Client: What is the target?

Consultant: A DUF695 domain-containing protein from Bacteroidota, possibly just one domain of it.

Client: The target sequence is MKYSFNIHKYLTPTGLKKERPIIDIDNSSQYGWYFYDEINNLSSDFDYVEEIVEKIEDVLSGKTDFYEGFGFELYMIECDREKAVVKNIFEDDKVEAIIPIQEVYELMRDWRDYLRDFYK

My starting design, an 81-residue minibinder, is RSEEEKERKKELFIEQLKRKADRFAKRASEDEVLTDDAVRKFKNHIKELIRAYAKVYGNDDADEYVQEMDEYIDEAERKYR

Predicted complex (target, then binder):
Amino acid sequence: MKYSFNIHKYLTPTGLKKERPIIDIDNSSQYGWYFYDEINNLSSDFDYVEEIVEKIEDVLSGKTDFYEGFGFELYMIECDREKAVVKNIFEDDKVEAIIPIQEVYELMRDWRDYLRDFYK
Amino acid sequence: RSEEEKERKKELFIEQLKRKADRFAKRASEDEVLTDDAVRKFKNHIKELIRAYAKVYGNDDADEYVQEMDEYIDEAERKYR
Repeated sequence: MKYSFNIHKYLTPTGLKKERPIIDIDNSSQYGWYFYDEINNLSSDFDYVEEIVEKIEDVLSGKTDFYEGFGFELYMIECDREKAVVKNIFEDDKVEAIIPIQEVYELMRDWRDYLRDFYK
Repeated sequence: RSEEEKERKKELFIEQLKRKADRFAKRASEDEVLTDDAVRKFKNHIKELIRAYAKVYGNDDADEYVQEMDEYIDEAERKYR
């Protein structure tokens, strides 16, 4: 999985200059049509991104066997020691993709680290 | 599957909706757009998600969860307004 981080600059309707961190994920639709939005939109909830990384690390270390999942709106991404399963909540848990757990861990860890630096 | 699994998945869904409400209120407040109209539109969106979930998985509780989320959104608005 290839991804990069950037800053999106915008003006609020009242004229305030704002910046938001964004992620770009190469060919993200291979993981489900909404996968990009599900990961990118977590940017405003740093505490949740930290929790996600901690829960995945708990699975990888053997502290837990399974993480019941994370997502933004349309997906639930369920994790075990081997894989992350991208499920579509509104299509009866249709499996959109199965991703090696290490790839999802690295994605979320790196996103957490970028967000941490941004919100420092 | 089991009634326990169905109930647990519903709980996770509602927890995600509460996170969305907190994010909505926080973002709208920071951008100075947390208005009565924005809250009403957000409540309608959450209601639509709950009803869409109920259509897929079946349940008699949809109206109860809509009411719970309406109250939660009001609390989130008060926290950030």

Where does it sit?

Consultant: Two binder helices and a loop cover a site that mixes acidic target residues, including D45, E51, E68, E73 and D93, with hydrophobic ones such as F72, I89 and F90. Target Y10 and R20 lie at one end. All structures and binding outcomes here are computed, not measured.

Client: Each step builds on the best design so far, the parent. What does R to H at position 19 do to binding?

Consultant: It is predicted to weaken it. In the first helix, R19 lies against target Y48 and forms a salt bridge with E51. Histidine keeps the Y48 contact but, being shorter and mostly neutral, loses the bridge, which may explain the drop.

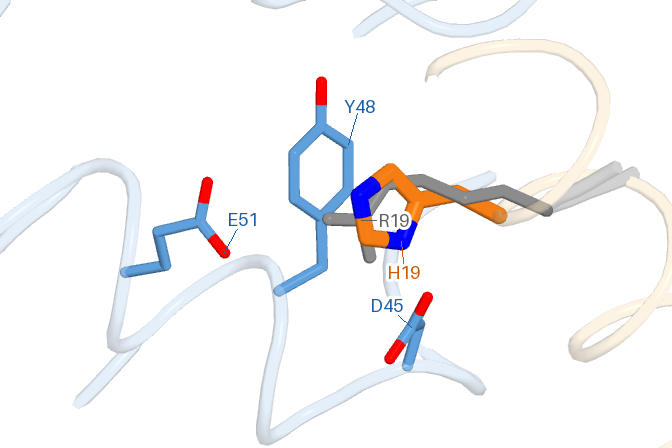
R to H at position 19 with target D45, Y48 and E51; close-ups show old side chains in gray, new ones in orange and target residues in blue. These views use one predicted model apiece and draw its polar contacts as dashes; a bond that most other predictions lack is treated as absent in the text.

Client: Does Q to P at position 16 weaken binding?

Consultant: Yes, sharply, in the prediction. Q16 rests against target M76, while proline finds no lasting partner. Proline also lacks the backbone NH that a helix needs, so it probably disturbs the first helix.

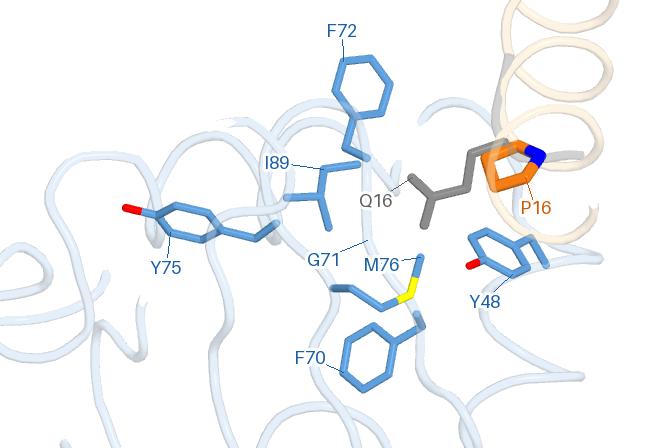
Q to P at position 16, with target residues including G71, F72 and M76.

Client: Is K to A at position 9 an upgrade or a downgrade for binding?

Consultant: A predicted downgrade. K9, early in the first helix, forms salt bridges with target E78 and D93, and alanine reaches neither. Those attractions apparently outweigh any repulsion from nearby target K87.

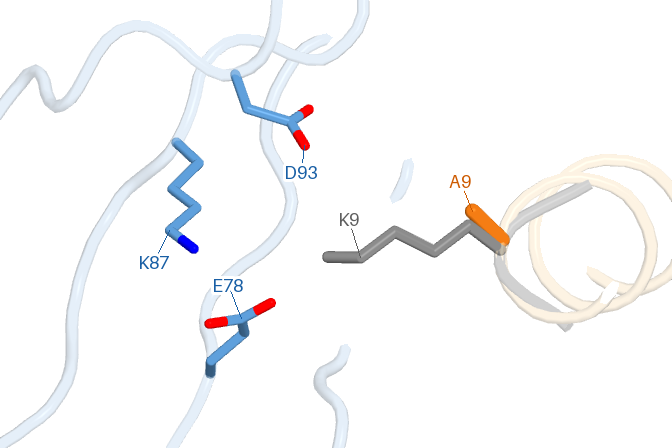
K to A at position 9, with target E78, K87 and D93.

Client: After L to A at position 12 and L to E at position 49, how well does it bind?

Consultant: Much less well, the prediction says. L12 leans on target E68, whereas alanine only grazes M76. In the second helix, L49 lies against target E73 and F90. Glutamate keeps the F90 contact but brings negative charge next to E73. Either change could be costly.

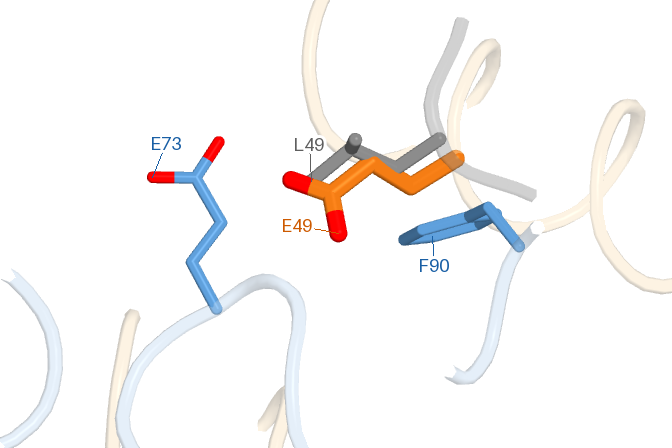
L to E at position 49, with target E73 and F90.

Client: What do Q to K at position 16 and R to H at position 19 do together?

Consultant: They greatly weaken predicted binding. K16 trades target M76 for hydrogen bonds to the backbone of G71 and Y75. H19 again loses target E51, and binder R23 loses its bridge to target D45. The drop exceeds that of H19 alone, suggesting that lysine adds harm despite its new bonds.

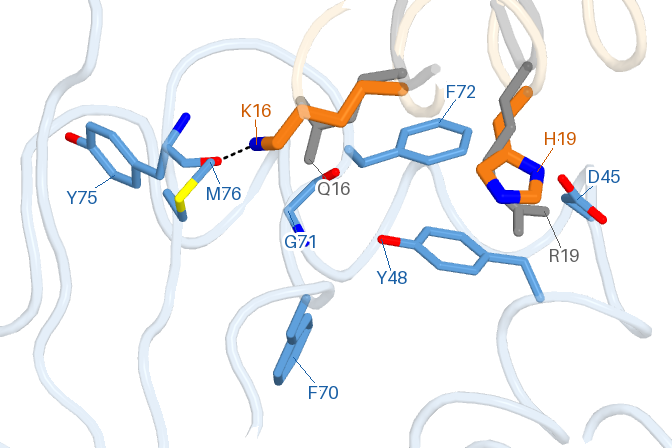
Q to K at position 16 and R to H at position 19, with target residues including Y48, G71 and Y75.

Client: Do E to Y at position 15 and R to Q at position 27 weaken binding?

Consultant: No, they are predicted to strengthen it, and this becomes the parent. E15 has no regular partner, but tyrosine lies against target E51 and hydrogen-bonds to it, while binder R19 switches its bridge to target D45. Q27 touches target S44 without arginine's hydrogen bond, but removes a positive charge beside target R20. The new contact, the relieved repulsion or both could be responsible.

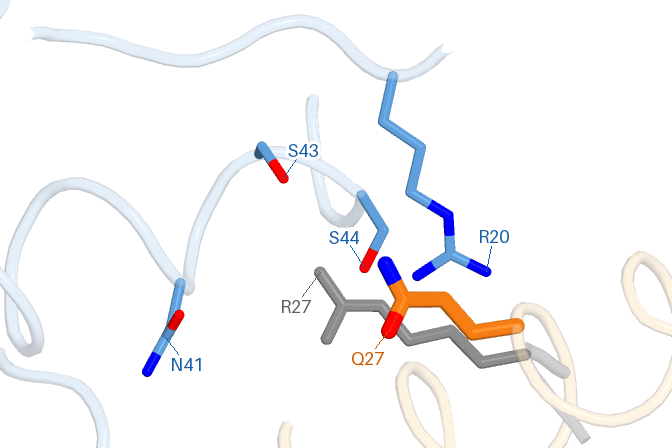
R to Q at position 27, with target residues including R20 and S44.

Client: Upgrade or downgrade: Q to T at position 16 with Q to H at position 27?

Consultant: A downgrade, as modelled. In this parent, Q16 hydrogen-bonds to target Y48 and touches M76. Threonine sits against Y48 and F72 without that bond, and its branched side chain is less suited to a helix. H27 keeps target S44 and adds a hydrogen bond to R20. Position 16 is a plausible culprit, but it isn't isolated.

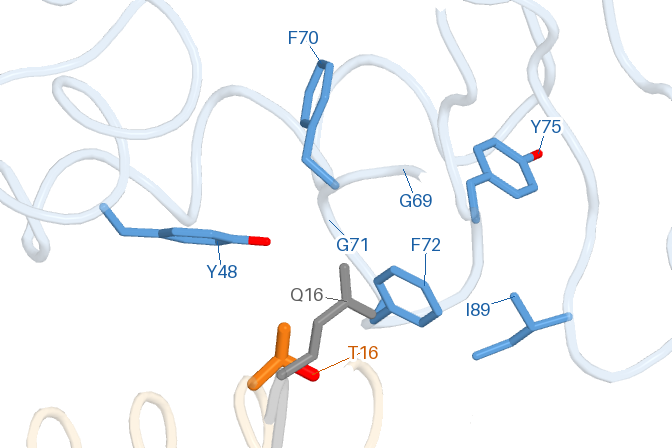
Q to T at position 16, with target residues including Y48 and F72.

Client: How well does it bind after K to N at position 9 and Y to W at position 53?

Consultant: Probably far less well. N9 gives up the bridge to target D93 and gains nothing, echoing alanine. In the second helix, Y53 touches target I89, and tryptophan reaches F90 too. Its bulk may be awkward, though the contacts don't explain so large a drop.

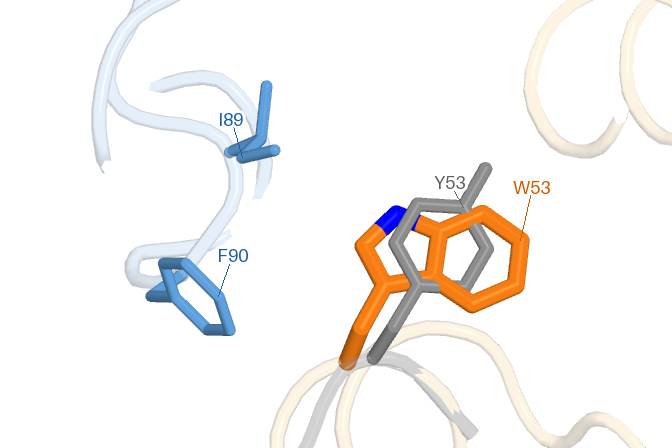
Y to W at position 53, with target I89 and F90.

Client: What does R to H at position 19 do alongside Q to N at position 27?

Consultant: The pair strengthens predicted binding and becomes the parent. H19 keeps target Y48 and replaces the salt bridge to D45 with a hydrogen bond. Where Q27 simply touches target S44, the shorter N27 hydrogen-bonds to both S44 and R20. Histidine may cost less now that binder Y15 attends to target E51, or asparagine may outweigh its cost.

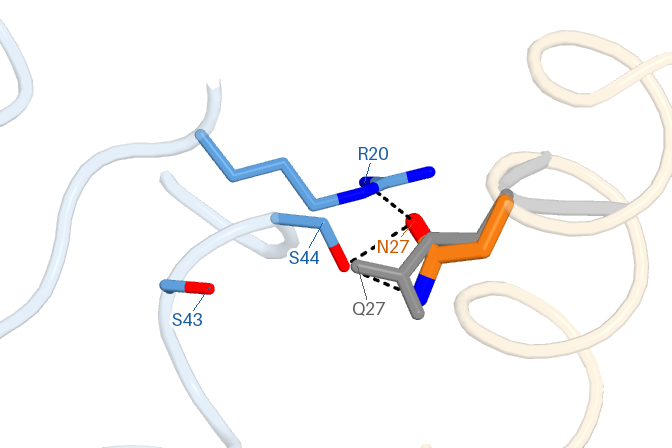
Q to N at position 27, with target R20, S43 and S44.

Client: Do K to Q at position 9 and L to M at position 12 weaken binding?

Consultant: Yes, by the prediction. Q9 only brushes target D93, with no salt bridge. L12 here touches target E68, G69 and M76, while methionine keeps just E68. Both lose contacts, so the blame can't be divided.

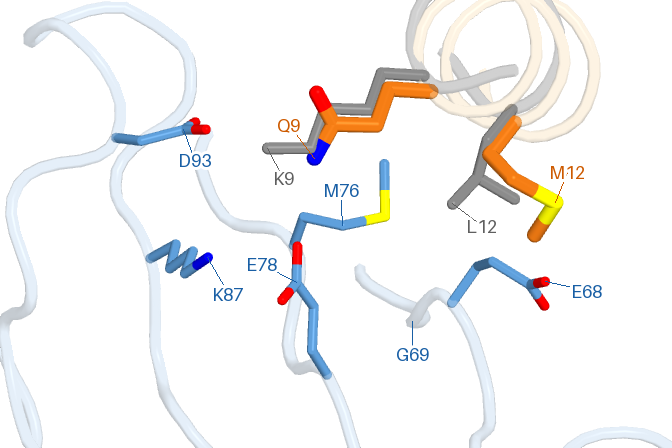
K to Q at position 9 and L to M at position 12, with target residues including E68, M76 and D93.

Client: Is R to I at position 23 an upgrade or a downgrade?

Consultant: A predicted upgrade, so it is the new parent. Isoleucine keeps arginine's contacts with target L42, D45 and F72 but gives up the salt bridge to D45. A compact hydrophobic side chain seems to suit L42 and F72 better. Nearby, binder Q16 leaves target M76 and hydrogen-bonds to the backbone of G71 and Y75, which may also help.

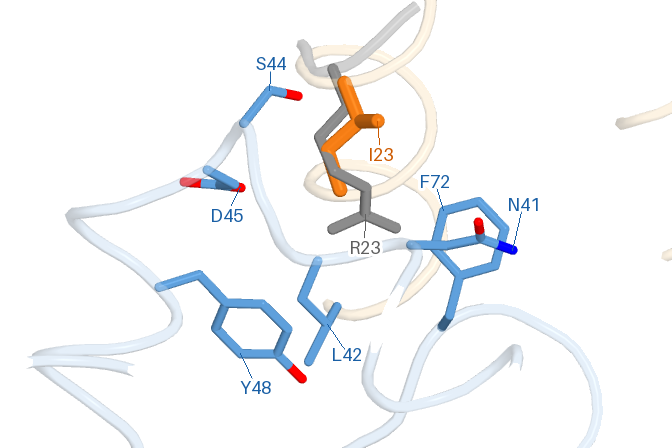
R to I at position 23, with target residues including L42, D45 and F72.

Client: After I to K at position 23 and Y to F at position 53, how is binding?

Consultant: It is expected to be much weaker. K23 leaves target L42, D45 and F72 for N41 and S44, and binder Q16 loses its bonds to the target backbone. F53 still touches target I89, as tyrosine does. That points toward the abandoned hydrophobic patch, though the missing hydroxyl could matter too.

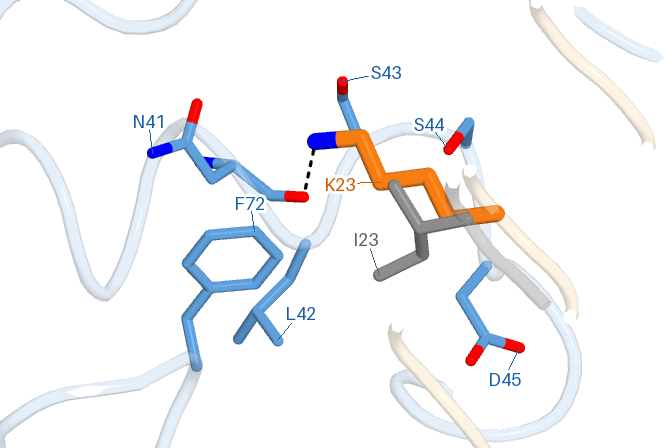
I to K at position 23, with target residues including N41, L42, S44 and F72.

Client: What do L to V at position 12 and E to A at position 32 do?

Consultant: Nothing notable; predicted binding holds steady, and the parent stays. V12 keeps target E68 and adds M76. In the loop, E32 hydrogen-bonds to target T14 and touches L16, while alanine merely skims them. Either those loop contacts matter little or the changes offset each other.

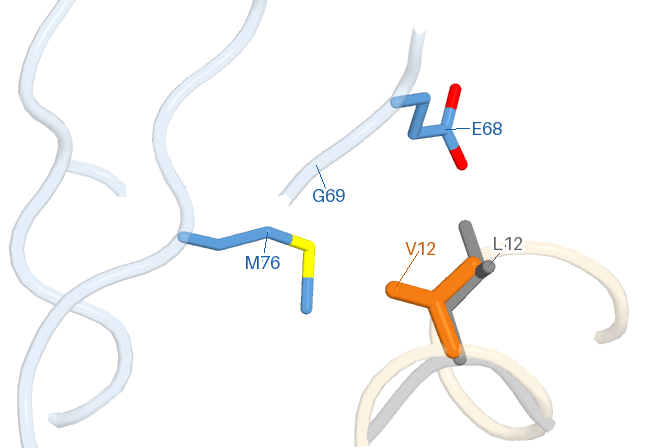
L to V at position 12, with target E68, G69 and M76.

Client: Do Q to E at position 16 and K to N at position 20 weaken binding?

Consultant: Yes, the prediction is that they do. Glutamate lacks glutamine's hydrogen-bond donor, and the bonds to the backbone of target G71 and Y75 disappear. N20 stays against target F72 and E73, but lysine's salt bridge to E73 becomes a hydrogen bond. Both changes make the binder more negative, plausibly a poor match for this acidic surface.

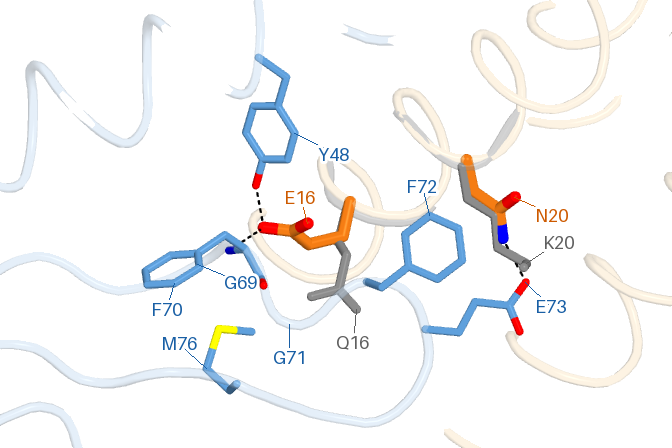
Q to E at position 16 and K to N at position 20, with target residues including G71, F72 and E73.

Client: Is A to V at position 52 an upgrade or a downgrade?

Consultant: Neither; it is a predicted sideways move, so alanine stays. Both side chains touch target F90 from the second helix. The extra bulk seems to fit but finds no new partner.

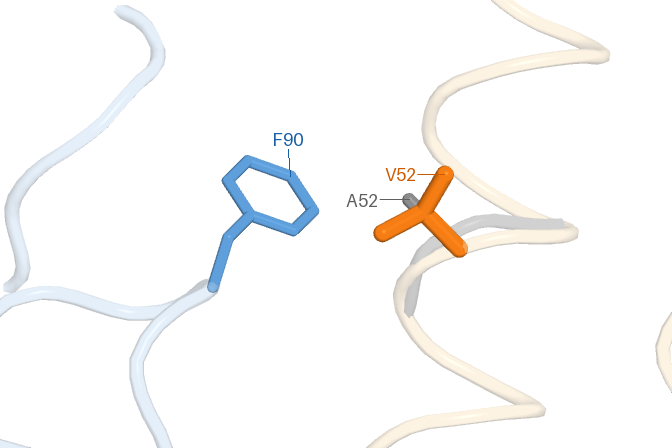
A to V at position 52, with target F90.

Client: After D to W at position 31 and E to Q at position 32, how well does it bind?

Consultant: Probably far less well. At the end of the first helix, W31 still hydrogen-bonds to target Y10 but loses aspartate's T12 contact and its bridge to R20. Binder E30 loses its bridge to target R20 too. Q32 preserves glutamate's contacts with target T14 and L16, so disruption around R20 is the likelier cause.

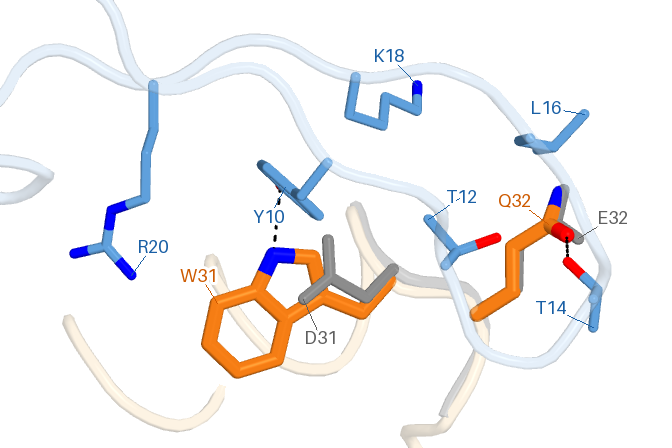
D to W at position 31 and E to Q at position 32, with target residues including Y10, T14 and R20.

Client: Which design comes out best?

Consultant: The one carrying Y15, H19, I23 and N27, which is predicted to bind far better than the start, with a confidently modelled interface. Its sequence is RSEEEKERKKELFIYQLKHKADIFAKNASEDEVLTDDAVRKFKNHIKELIRAYAKVYGNDDADEYVQEMDEYIDEAERKYR

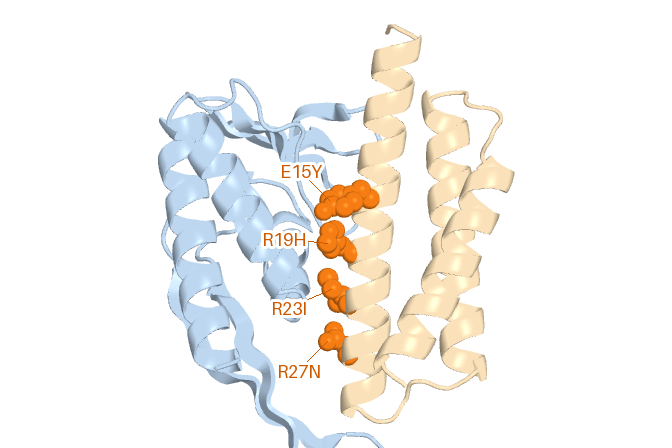
The final complex, with the target in pale blue, the binder in pale orange and side chains that differ from the start as orange spheres.

Client: So what does this target want from a binder?

Consultant: The predictions favor a first helix that matches each patch in turn. Lysines at 9 and 20 pair with target D93 and E73, Y15 meets target E51, and glutamine at 16 fares better than every replacement tried. Position 23 prefers hydrophobic isoleucine against target L42 and F72. Around target R20, they favor neutral N27 and acidic D31. H19 appears in a gain only with Y15 and N27 present.

In the second helix, L49, A52, Y53, V56 and Y57 cover target I89 and F90, with valine tolerated at 52. The predictions argue against proline at 16 and against removing the charge at 9. Less certainly, since these changes come in pairs, they discourage an acid beside target E73, a positive charge beside target R20, lysine at 23 and tryptophan at 31 or 53.